The target was a RES domain-containing protein from Myxococcaceae.

Target sequence: MLLWRLVPERWADTAFTGEGARLYGGRWNSAGTPLVYLSSALSLAALEVLVHADVEDLPSRFAACSVEVPAAVAGAIETVDPETLSKDWRAVSAPPELRAFGNAWVREARSALLAMPSVIIPEEQNFLLNPAHADFKKLEVRPSRAFFFDPRLYAAD

Starting binder: MTLRERYRAAMRRARRLGVDVDEVLAQVPGLDRPMENLPGPAPPPYNPEPVDLLEEAVREALAAQ

This is the structural model for those sequences.
Amino acid sequence: MLLWRLVPERWADTAFTGEGARLYGGRWNSAGTPLVYLSSALSLAALEVLVHADVEDLPSRFAACSVEVPAAVAGAIETVDPETLSKDWRAVSAPPELRAFGNAWVREARSALLAMPSVIIPEEQNFLLNPAHADFKKLEVRPSRAFFFDPRLYAAD
Amino acid sequence: MTLRERYRAAMRRARRLGVDVDEVLAQVPGLDRPMENLPGPAPPPYNPEPVDLLEEAVREALAAQ
Repeated sequence: MLLWRLVPERWADTAFTGEGARLYGGRWNSAGTPLVYLSSALSLAALEVLVHADVEDLPSRFAACSVEVPAAVAGAIETVDPETLSKDWRAVSAPPELRAFGNAWVREARSALLAMPSVIIPEEQNFLLNPAHADFKKLEVRPSRAFFFDPRLYAAD
Repeated sequence: MTLRERYRAAMRRARRLGVDVDEVLAQVPGLDRPMENLPGPAPPPYNPEPVDLLEEAVREALAAQ
């Protein structure tokens, strides 16, 4: 299966290092924990970018980055059950429980990939990738390609 | 002015002056984070560091005219 990340073109060659998440933290990790946020579809990855900024405020050049997950690694994906989470796990200001979960998942090296429902489109999945996990080398990082937002998005305001 | 308003103003001016804004923003370590579904005290592109860099790039472009 393919998992996707959309990044500014200047970051394409470091898209799978987890450096951004290590520096700033995120919904599922504290600063200091490197990991990579991925989406099940490129369309979901694009939507995840658009909720943060108007397209006119974004870099001009993006790269669609993807990794191919072989069946053996896909079979070992840990999945978050949303019924085990705090009821407010989808809040804009996520509960600290989610960061604690992701930090522990990385520290304990439980799997290369962790699956969870997208906060934005709960019927679809986002993923975390632990680049330090032993199975990371089994993933196939594909060549990135140029990505362009549809021109109609630029006329939104 | 808010950080968002400053960012948008600087971004528009930089583009009009022919500044390669992608190169300016690439100076921010790990700025790939703003393109993710991450929470934060402000949306990532509207943080002080990118705003300051864009405003400096505008000043440099104006001084070169």

All structures and changes in binding described here were predicted by computation, and none was measured.

## Step 1: p.Asp22Glu and p.Met35Ser

In binder helix 2, Asp22 lay against target Pro59, Ser60 and Arg61, hydrogen-bonding to the latter two and forming a salt bridge with Arg61. Binder loop residue Met35 touched target Val49. With glutamate and serine in their places, the modelled interface deteriorated sharply, and the starting design remained the baseline. No reliable binding pose emerged. Either the longer acid or the loss of hydrophobic surface could have been responsible.

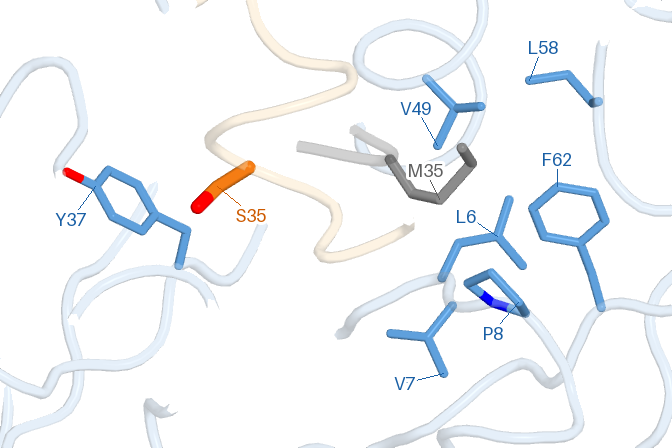
The p.Met35Ser site, with the old side chain gray, the new one orange, and target residues including Pro8, Val49 and Leu58 blue. Dashes in these pictures mark polar contacts in a single prediction; the text goes by what most predictions agree on, which may be fewer bonds.

## Step 2: p.Pro34Arg and p.Pro41Ser

Two binder loop prolines, neither in steady contact with the target, became arginine and serine. The modelled interface improved, making this the new baseline. In a shifted pose, binder Arg34 rested against target Tyr24, binder Ser41 grazed target Tyr24 and Gly25, and binder Arg16 gained a salt bridge to target Asp157. Removing the rigid rings may have let the loop settle differently, although neither mutation was tested alone.

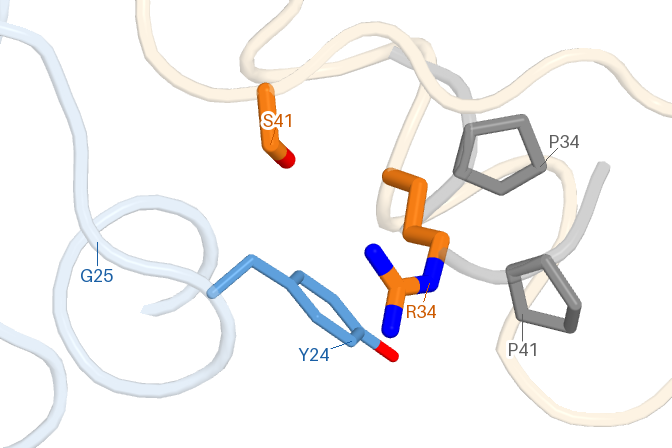
Mutations p.Pro34Arg and p.Pro41Ser beside target Tyr24 and Gly25.

## Step 3: p.Arg15Trp and p.Asp22Met

Binder Arg15, in helix 1, hydrogen-bonded to target Ser60 and the backbone of Glu56 and Leu58, while binder Asp22 held target Pro59 through Arg61. Making both hydrophobic was far inferior by the score. The binder could not be placed with confidence, plausibly because tryptophan and methionine could not reproduce that polar network.

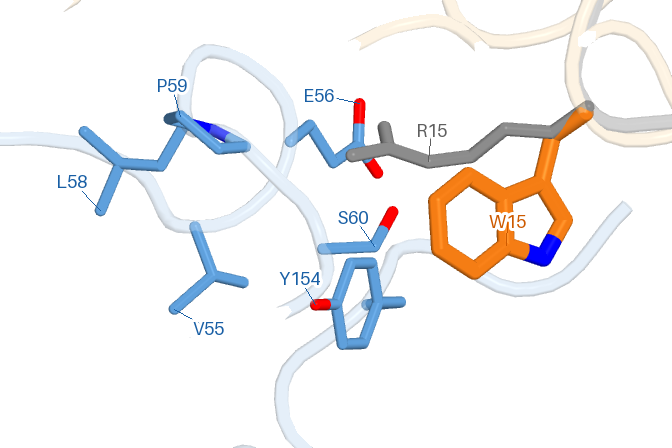
Mutation p.Arg15Trp with target residues including Glu56, Leu58 and Ser60.

## Step 4: p.Asp22Asn and p.Gly40Leu

This pair neutralized binder Asp22, the partner of target Arg61, and enlarged binder loop residue Gly40, which skimmed target Gly25, Gly26 and Arg27. A large deterioration followed, leaving no dependable pose. Asparagine cannot form a salt bridge, and leucine may have crowded the loop, but these effects were not separated.

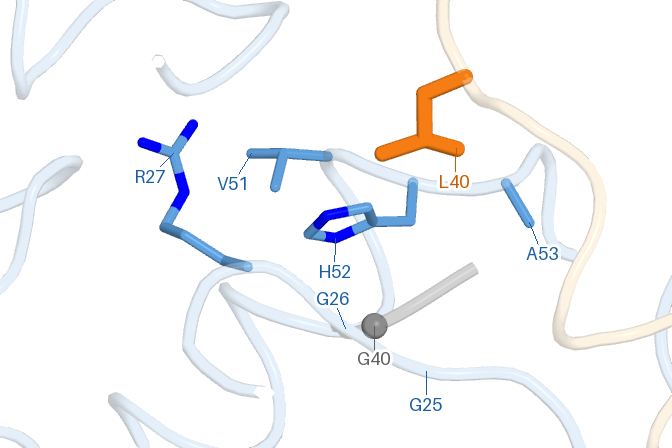
Mutation p.Gly40Leu near target Gly25 through Arg27 and Val51 through Ala53.

## Step 5: p.Met35Ala

Binder Met35, now lying against target Leu58 and Pro59, was trimmed to alanine. This alone made the modelled interface deteriorate severely, and the pose became uncertain. In this version of the loop, methionine's long nonpolar side chain apparently served as an anchor.

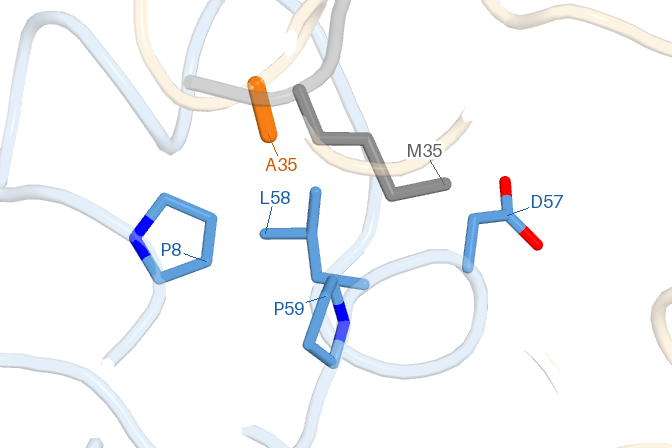
Mutation p.Met35Ala with target Pro8, Asp57, Leu58 and Pro59.

## Step 6: p.Arg16His and p.Asp20Ser

Binder Arg16 in helix 1 and Asp20 in the following loop formed salt bridges with target Asp157 and Arg61, respectively. The histidine and serine variant was inferior by the score. Neither new residue kept a steady target contact, and the pose shifted. Giving up both charge pairs probably cost more than the rearranged helix 1 contacts returned.

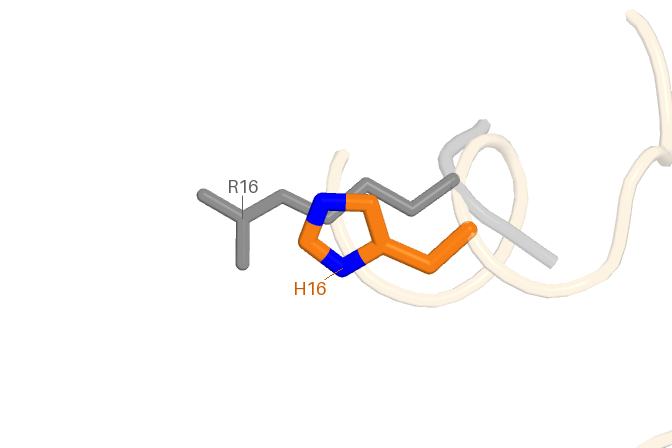
The p.Arg16His site, with no target residue near enough to be drawn.

## Step 7: p.Arg33Pro and p.Arg34Trp

Binder Arg33, in helix 3, contacted target Trp11, Glu19 and Tyr24, and its loop neighbor Arg34 shared that tyrosine. When they became proline and tryptophan, the modelled interface deteriorated greatly. The binder moved, and its Trp34 reached target Pro8, Val49, Leu58, Pro59 and Phe62, while its Pro33 made no lasting contact. The new hydrophobic packing seemingly could not offset the lost arginine contacts or possible distortion of the helix by proline.

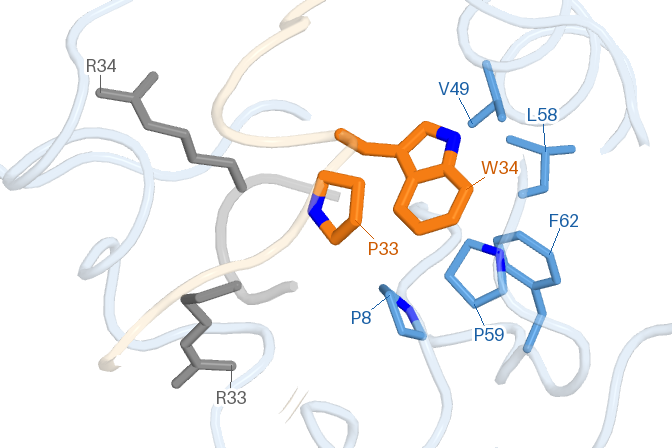
Mutations p.Arg33Pro and p.Arg34Trp with target Pro8, Val49, Leu58, Pro59 and Phe62.

## Step 8: p.Asp22Leu and p.Leu38Ile

Leucine replaced binder Asp22 opposite target Pro59 through Arg61, and isoleucine replaced binder loop residue Leu38, which nestled against target Val49, His52 and Leu58. By the score, the result was far inferior, and no trustworthy pose was found. Losing the aspartate's polar bonds was a likely cause, though isoleucine's different branching may also have fitted poorly.

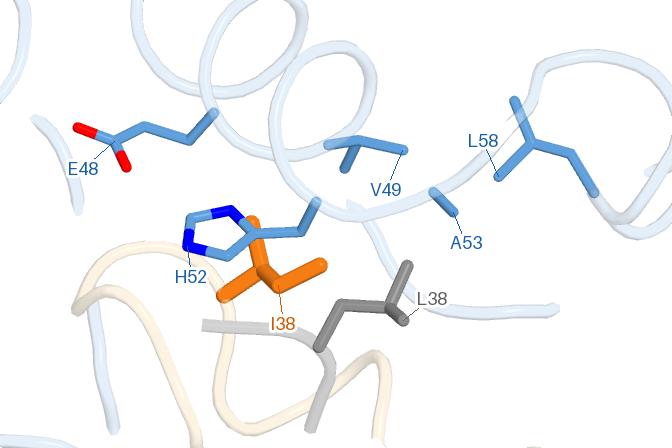
Mutation p.Leu38Ile among target residues including Val49, His52 and Leu58.

## Step 9: p.Arg16Leu and p.Asp22Ser

Binder Arg16 and Asp22, paired with target Asp157 and Arg61 respectively, became leucine and serine. The modelled interface deteriorated steeply, with no well-defined placement of the binder. Both mutations removed a charge, and serine, although polar, was probably too short to replace the aspartate's hydrogen bonds.

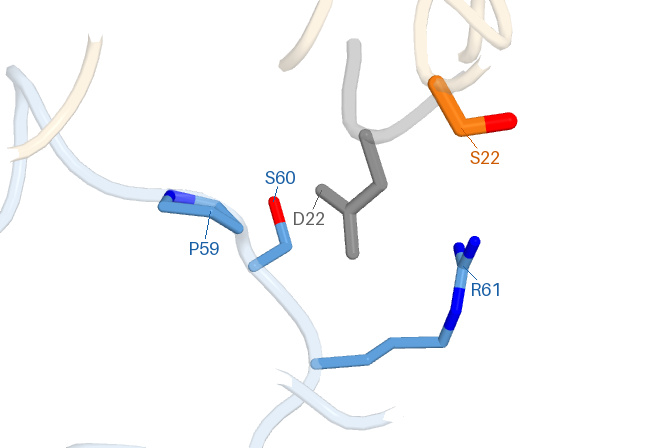
Mutation p.Asp22Ser opposite target Pro59, Ser60 and Arg61.

## Step 10: p.Arg8Lys and p.Met11Phe

In binder helix 1, Arg8 formed salt bridges with target Asp54 and Asp57, and Met11 leaned on the same Asp57. Substituting lysine and phenylalanine proved far inferior by the score. Binder Lys8 paired with target Asp54, Glu56 and Asp57, and binder Phe11 met Glu56, but binder Tyr7 and Arg15 lost their hydrogen bonds to the target backbone. The bulky ring may have disturbed the seating of the helix, although a contribution from lysine could not be excluded.

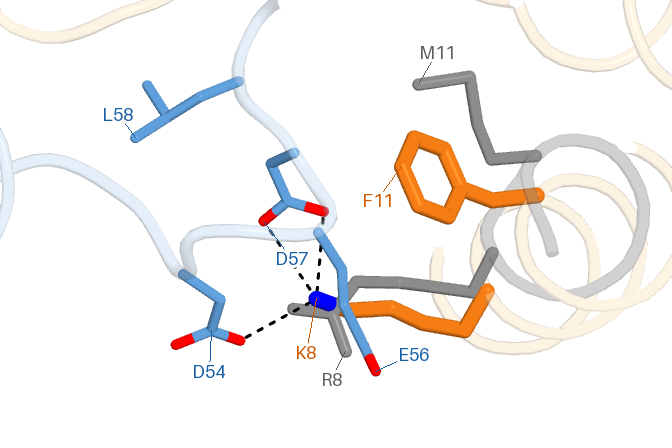
Mutations p.Arg8Lys and p.Met11Phe with target Asp54, Glu56, Asp57 and Leu58.

## Step 11: p.Pro50Asp

Pro50, in binder helix 4, had no stable target contact and was changed to aspartate. The variant was superior by the score and became the baseline. Binder Asp50 also stayed clear of the target. Elsewhere, binder Arg4 gained a salt bridge to target Asp57, while binder Tyr46 lost its hold on that residue. The contacts did not clearly explain the gain, which was presumably indirect.

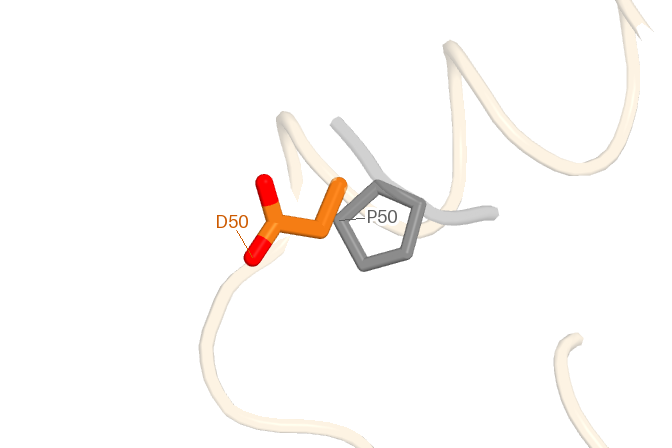
The p.Pro50Asp site, with no target residue within drawing distance.

## Step 12: p.Pro43Phe

Binder loop residue Pro43 sat against target Ala53. With phenylalanine there, the modelled interface deteriorated. The larger ring found no additional partner, so the loop may have given up proline's rigidity for little return.

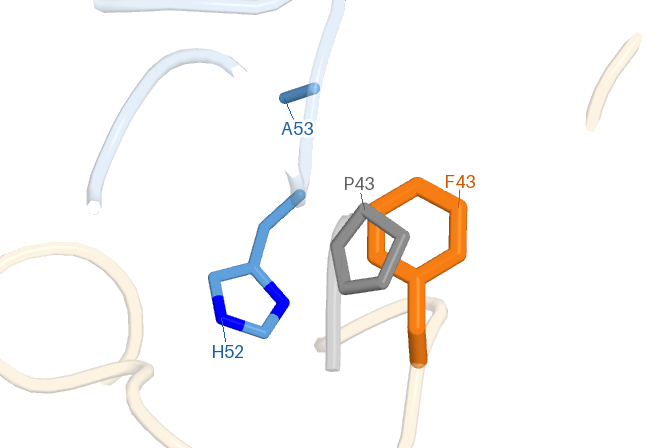
Mutation p.Pro43Phe beside target His52 and Ala53.

## Step 13: p.Glu23Ser

Serine replaced Glu23 of binder helix 2, which only brushed target Arg61. This design was inferior by the score. Binder Ser23 had no persistent contact, and the long loop both gained and lost interactions. Weaker long-range attraction to target Arg61 was possible, but the contacts gave no clear explanation.

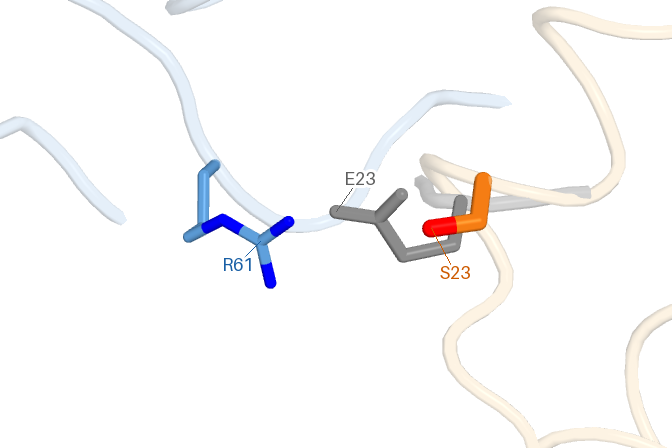
Mutation p.Glu23Ser near target Arg61.

## Step 14: p.Met35Ala and p.Pro39Glu

In the binder loop, Met35 touched target Leu58 and Pro59, while Pro39 touched target Glu48 and hydrogen-bonded through its backbone to target His52. With alanine and glutamate, the modelled interface improved, and both mutations entered the baseline. Binder Ala35 contacted target Pro8 and Pro59. Binder Glu39 formed a salt bridge with target Arg5, hydrogen-bonded to the backbone of target Leu6, and lay along target Glu48 and Val49.

Since p.Met35Ala alone had been very damaging in step 5, the new polar anchor probably made methionine dispensable. That comparison was imperfect, however, because p.Pro50Asp had been added in between.

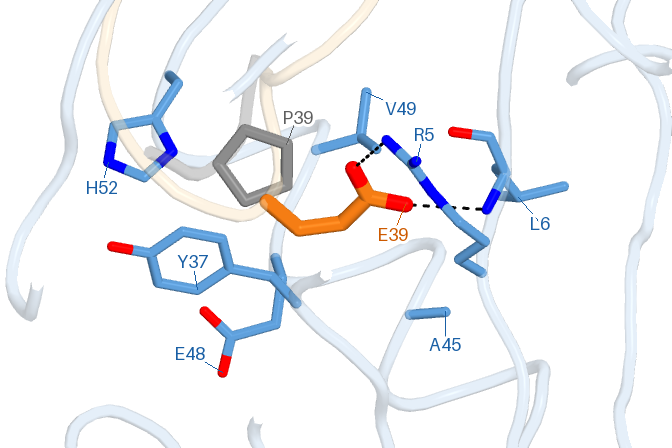
Mutation p.Pro39Glu among target residues including Arg5, Leu6, Glu48 and Val49.

## Step 15: p.Met11Asn

Met11 of binder helix 1, in only marginal contact with target Glu56, Asp57 and Leu58, became asparagine. The modelled interface deteriorated drastically, and no convincing pose remained. Such light contacts did not account for the loss. Methionine may have supported the binder's own fold, a role ill suited to a short polar residue with low helix propensity.

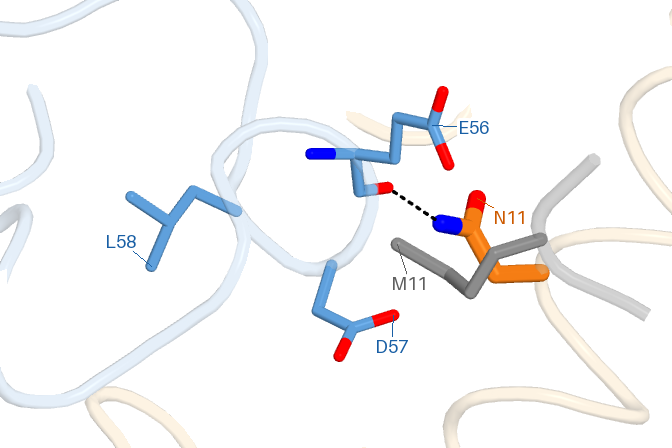
Mutation p.Met11Asn with target Glu56, Asp57 and Leu58.

## Step 16: p.Asn37Gly and p.Glu39Pro

Binder loop residue Asn37 touched target Gly20 and Ala21 and hydrogen-bonded to the backbone of target Gly25. It became glycine, while binder Glu39, the partner of target Arg5, reverted to proline. The pair was inferior by the score. Binder Gly37 merely grazed target Gly20 and Tyr24, and binder Pro39 contacted target Tyr37, Glu48 and His52. The loss probably reflected the missing side-chain hydrogen bonds and salt bridge.

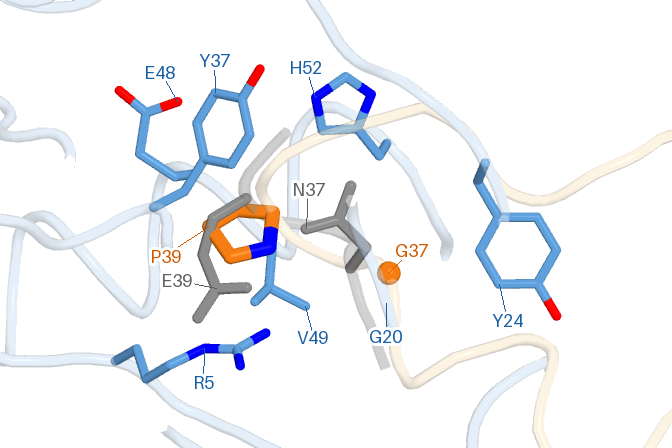
Mutations p.Asn37Gly and p.Glu39Pro with target residues including Arg5, Gly20, Tyr24 and Glu48.

## Step 17: p.Leu25Val and p.Arg33Gln

Leu25 in binder helix 2 rested on target Pro59, and binder Arg33 spanned target Trp11, Glu19, Leu23 and Tyr24. Shortening both caused a large deterioration of the modelled interface. Binder Val25 lost steady contact, and binder Gln33 retained only target Leu23 and Tyr24, suggesting that reach mattered at one or both positions.

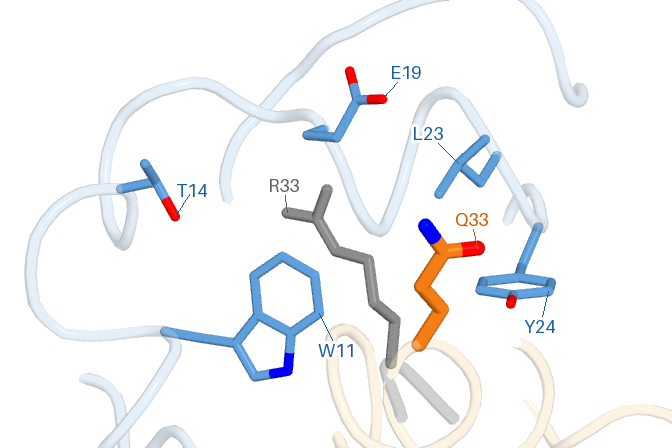
Mutation p.Arg33Gln with target Trp11, Thr14, Glu19, Leu23 and Tyr24.

## Step 18: p.Ser41Glu

Binder loop residue Ser41 hydrogen-bonded to the backbone of target Gly25. Glutamate in its place was inferior by the score. It lay against target Gly26 without that bond, probably because a carboxylate cannot donate a hydrogen bond as serine's hydroxyl can.

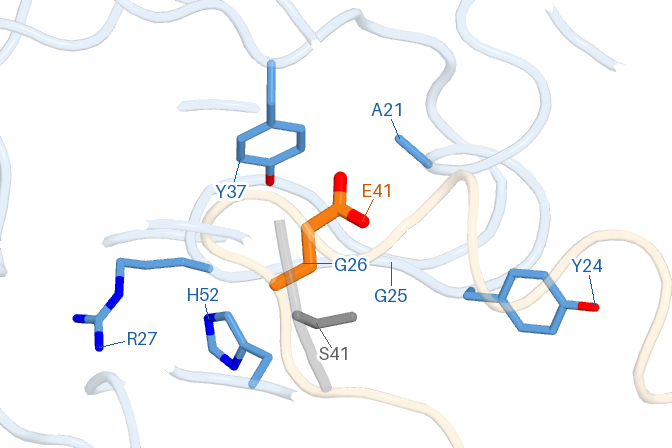
Mutation p.Ser41Glu near target residues including Gly25, Gly26 and Arg27.

## The resulting design and the target's preferences

The best design was the baseline from step 14, carrying p.Pro34Arg, p.Met35Ala, p.Pro39Glu, p.Pro41Ser and p.Pro50Asp. It was far superior to the start by the score, and its interface was predicted with confidence.

Final binder: MTLRERYRAAMRRARRLGVDVDEVLAQVPGLDRRAENLEGSAPPPYNPEDVDLLEEAVREALAAQ

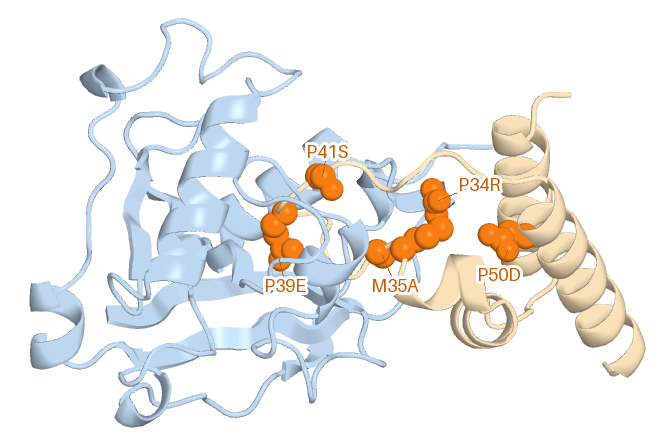
The final complex, with the target pale blue, the binder pale orange, and side chains that differ from the start as orange spheres.

The predictions favored a positive face on binder helix 1, with Arg4, Arg8 and Arg12 meeting target Asp54, Glu56 and Asp57, and binder Tyr7 and Arg15 bonding to the nearby target backbone. Opposite target Arg61, they favored binder Asp20 and Asp22. Every replacement of Asp22 fared far worse, though each came with a second mutation.

Further along the binder, the favored design placed a long Arg33 across target Trp11 and Tyr24, and leucines at positions 25 and 38 against target Pro59 and Val49, respectively. Binder Asn37 and Ser41 supplied hydrogen bonds to the target Gly25 backbone, and binder Glu39 supplied an acid for target Arg5.

The predictions disfavored asparagine at binder position 11, serine at 23, glutamate at 41 and phenylalanine at 43, as well as paired mutations that removed Arg16 or Arg33. Alanine at binder position 35 was favored only in a design that also carried Glu39, so the loop's side chains were best judged together.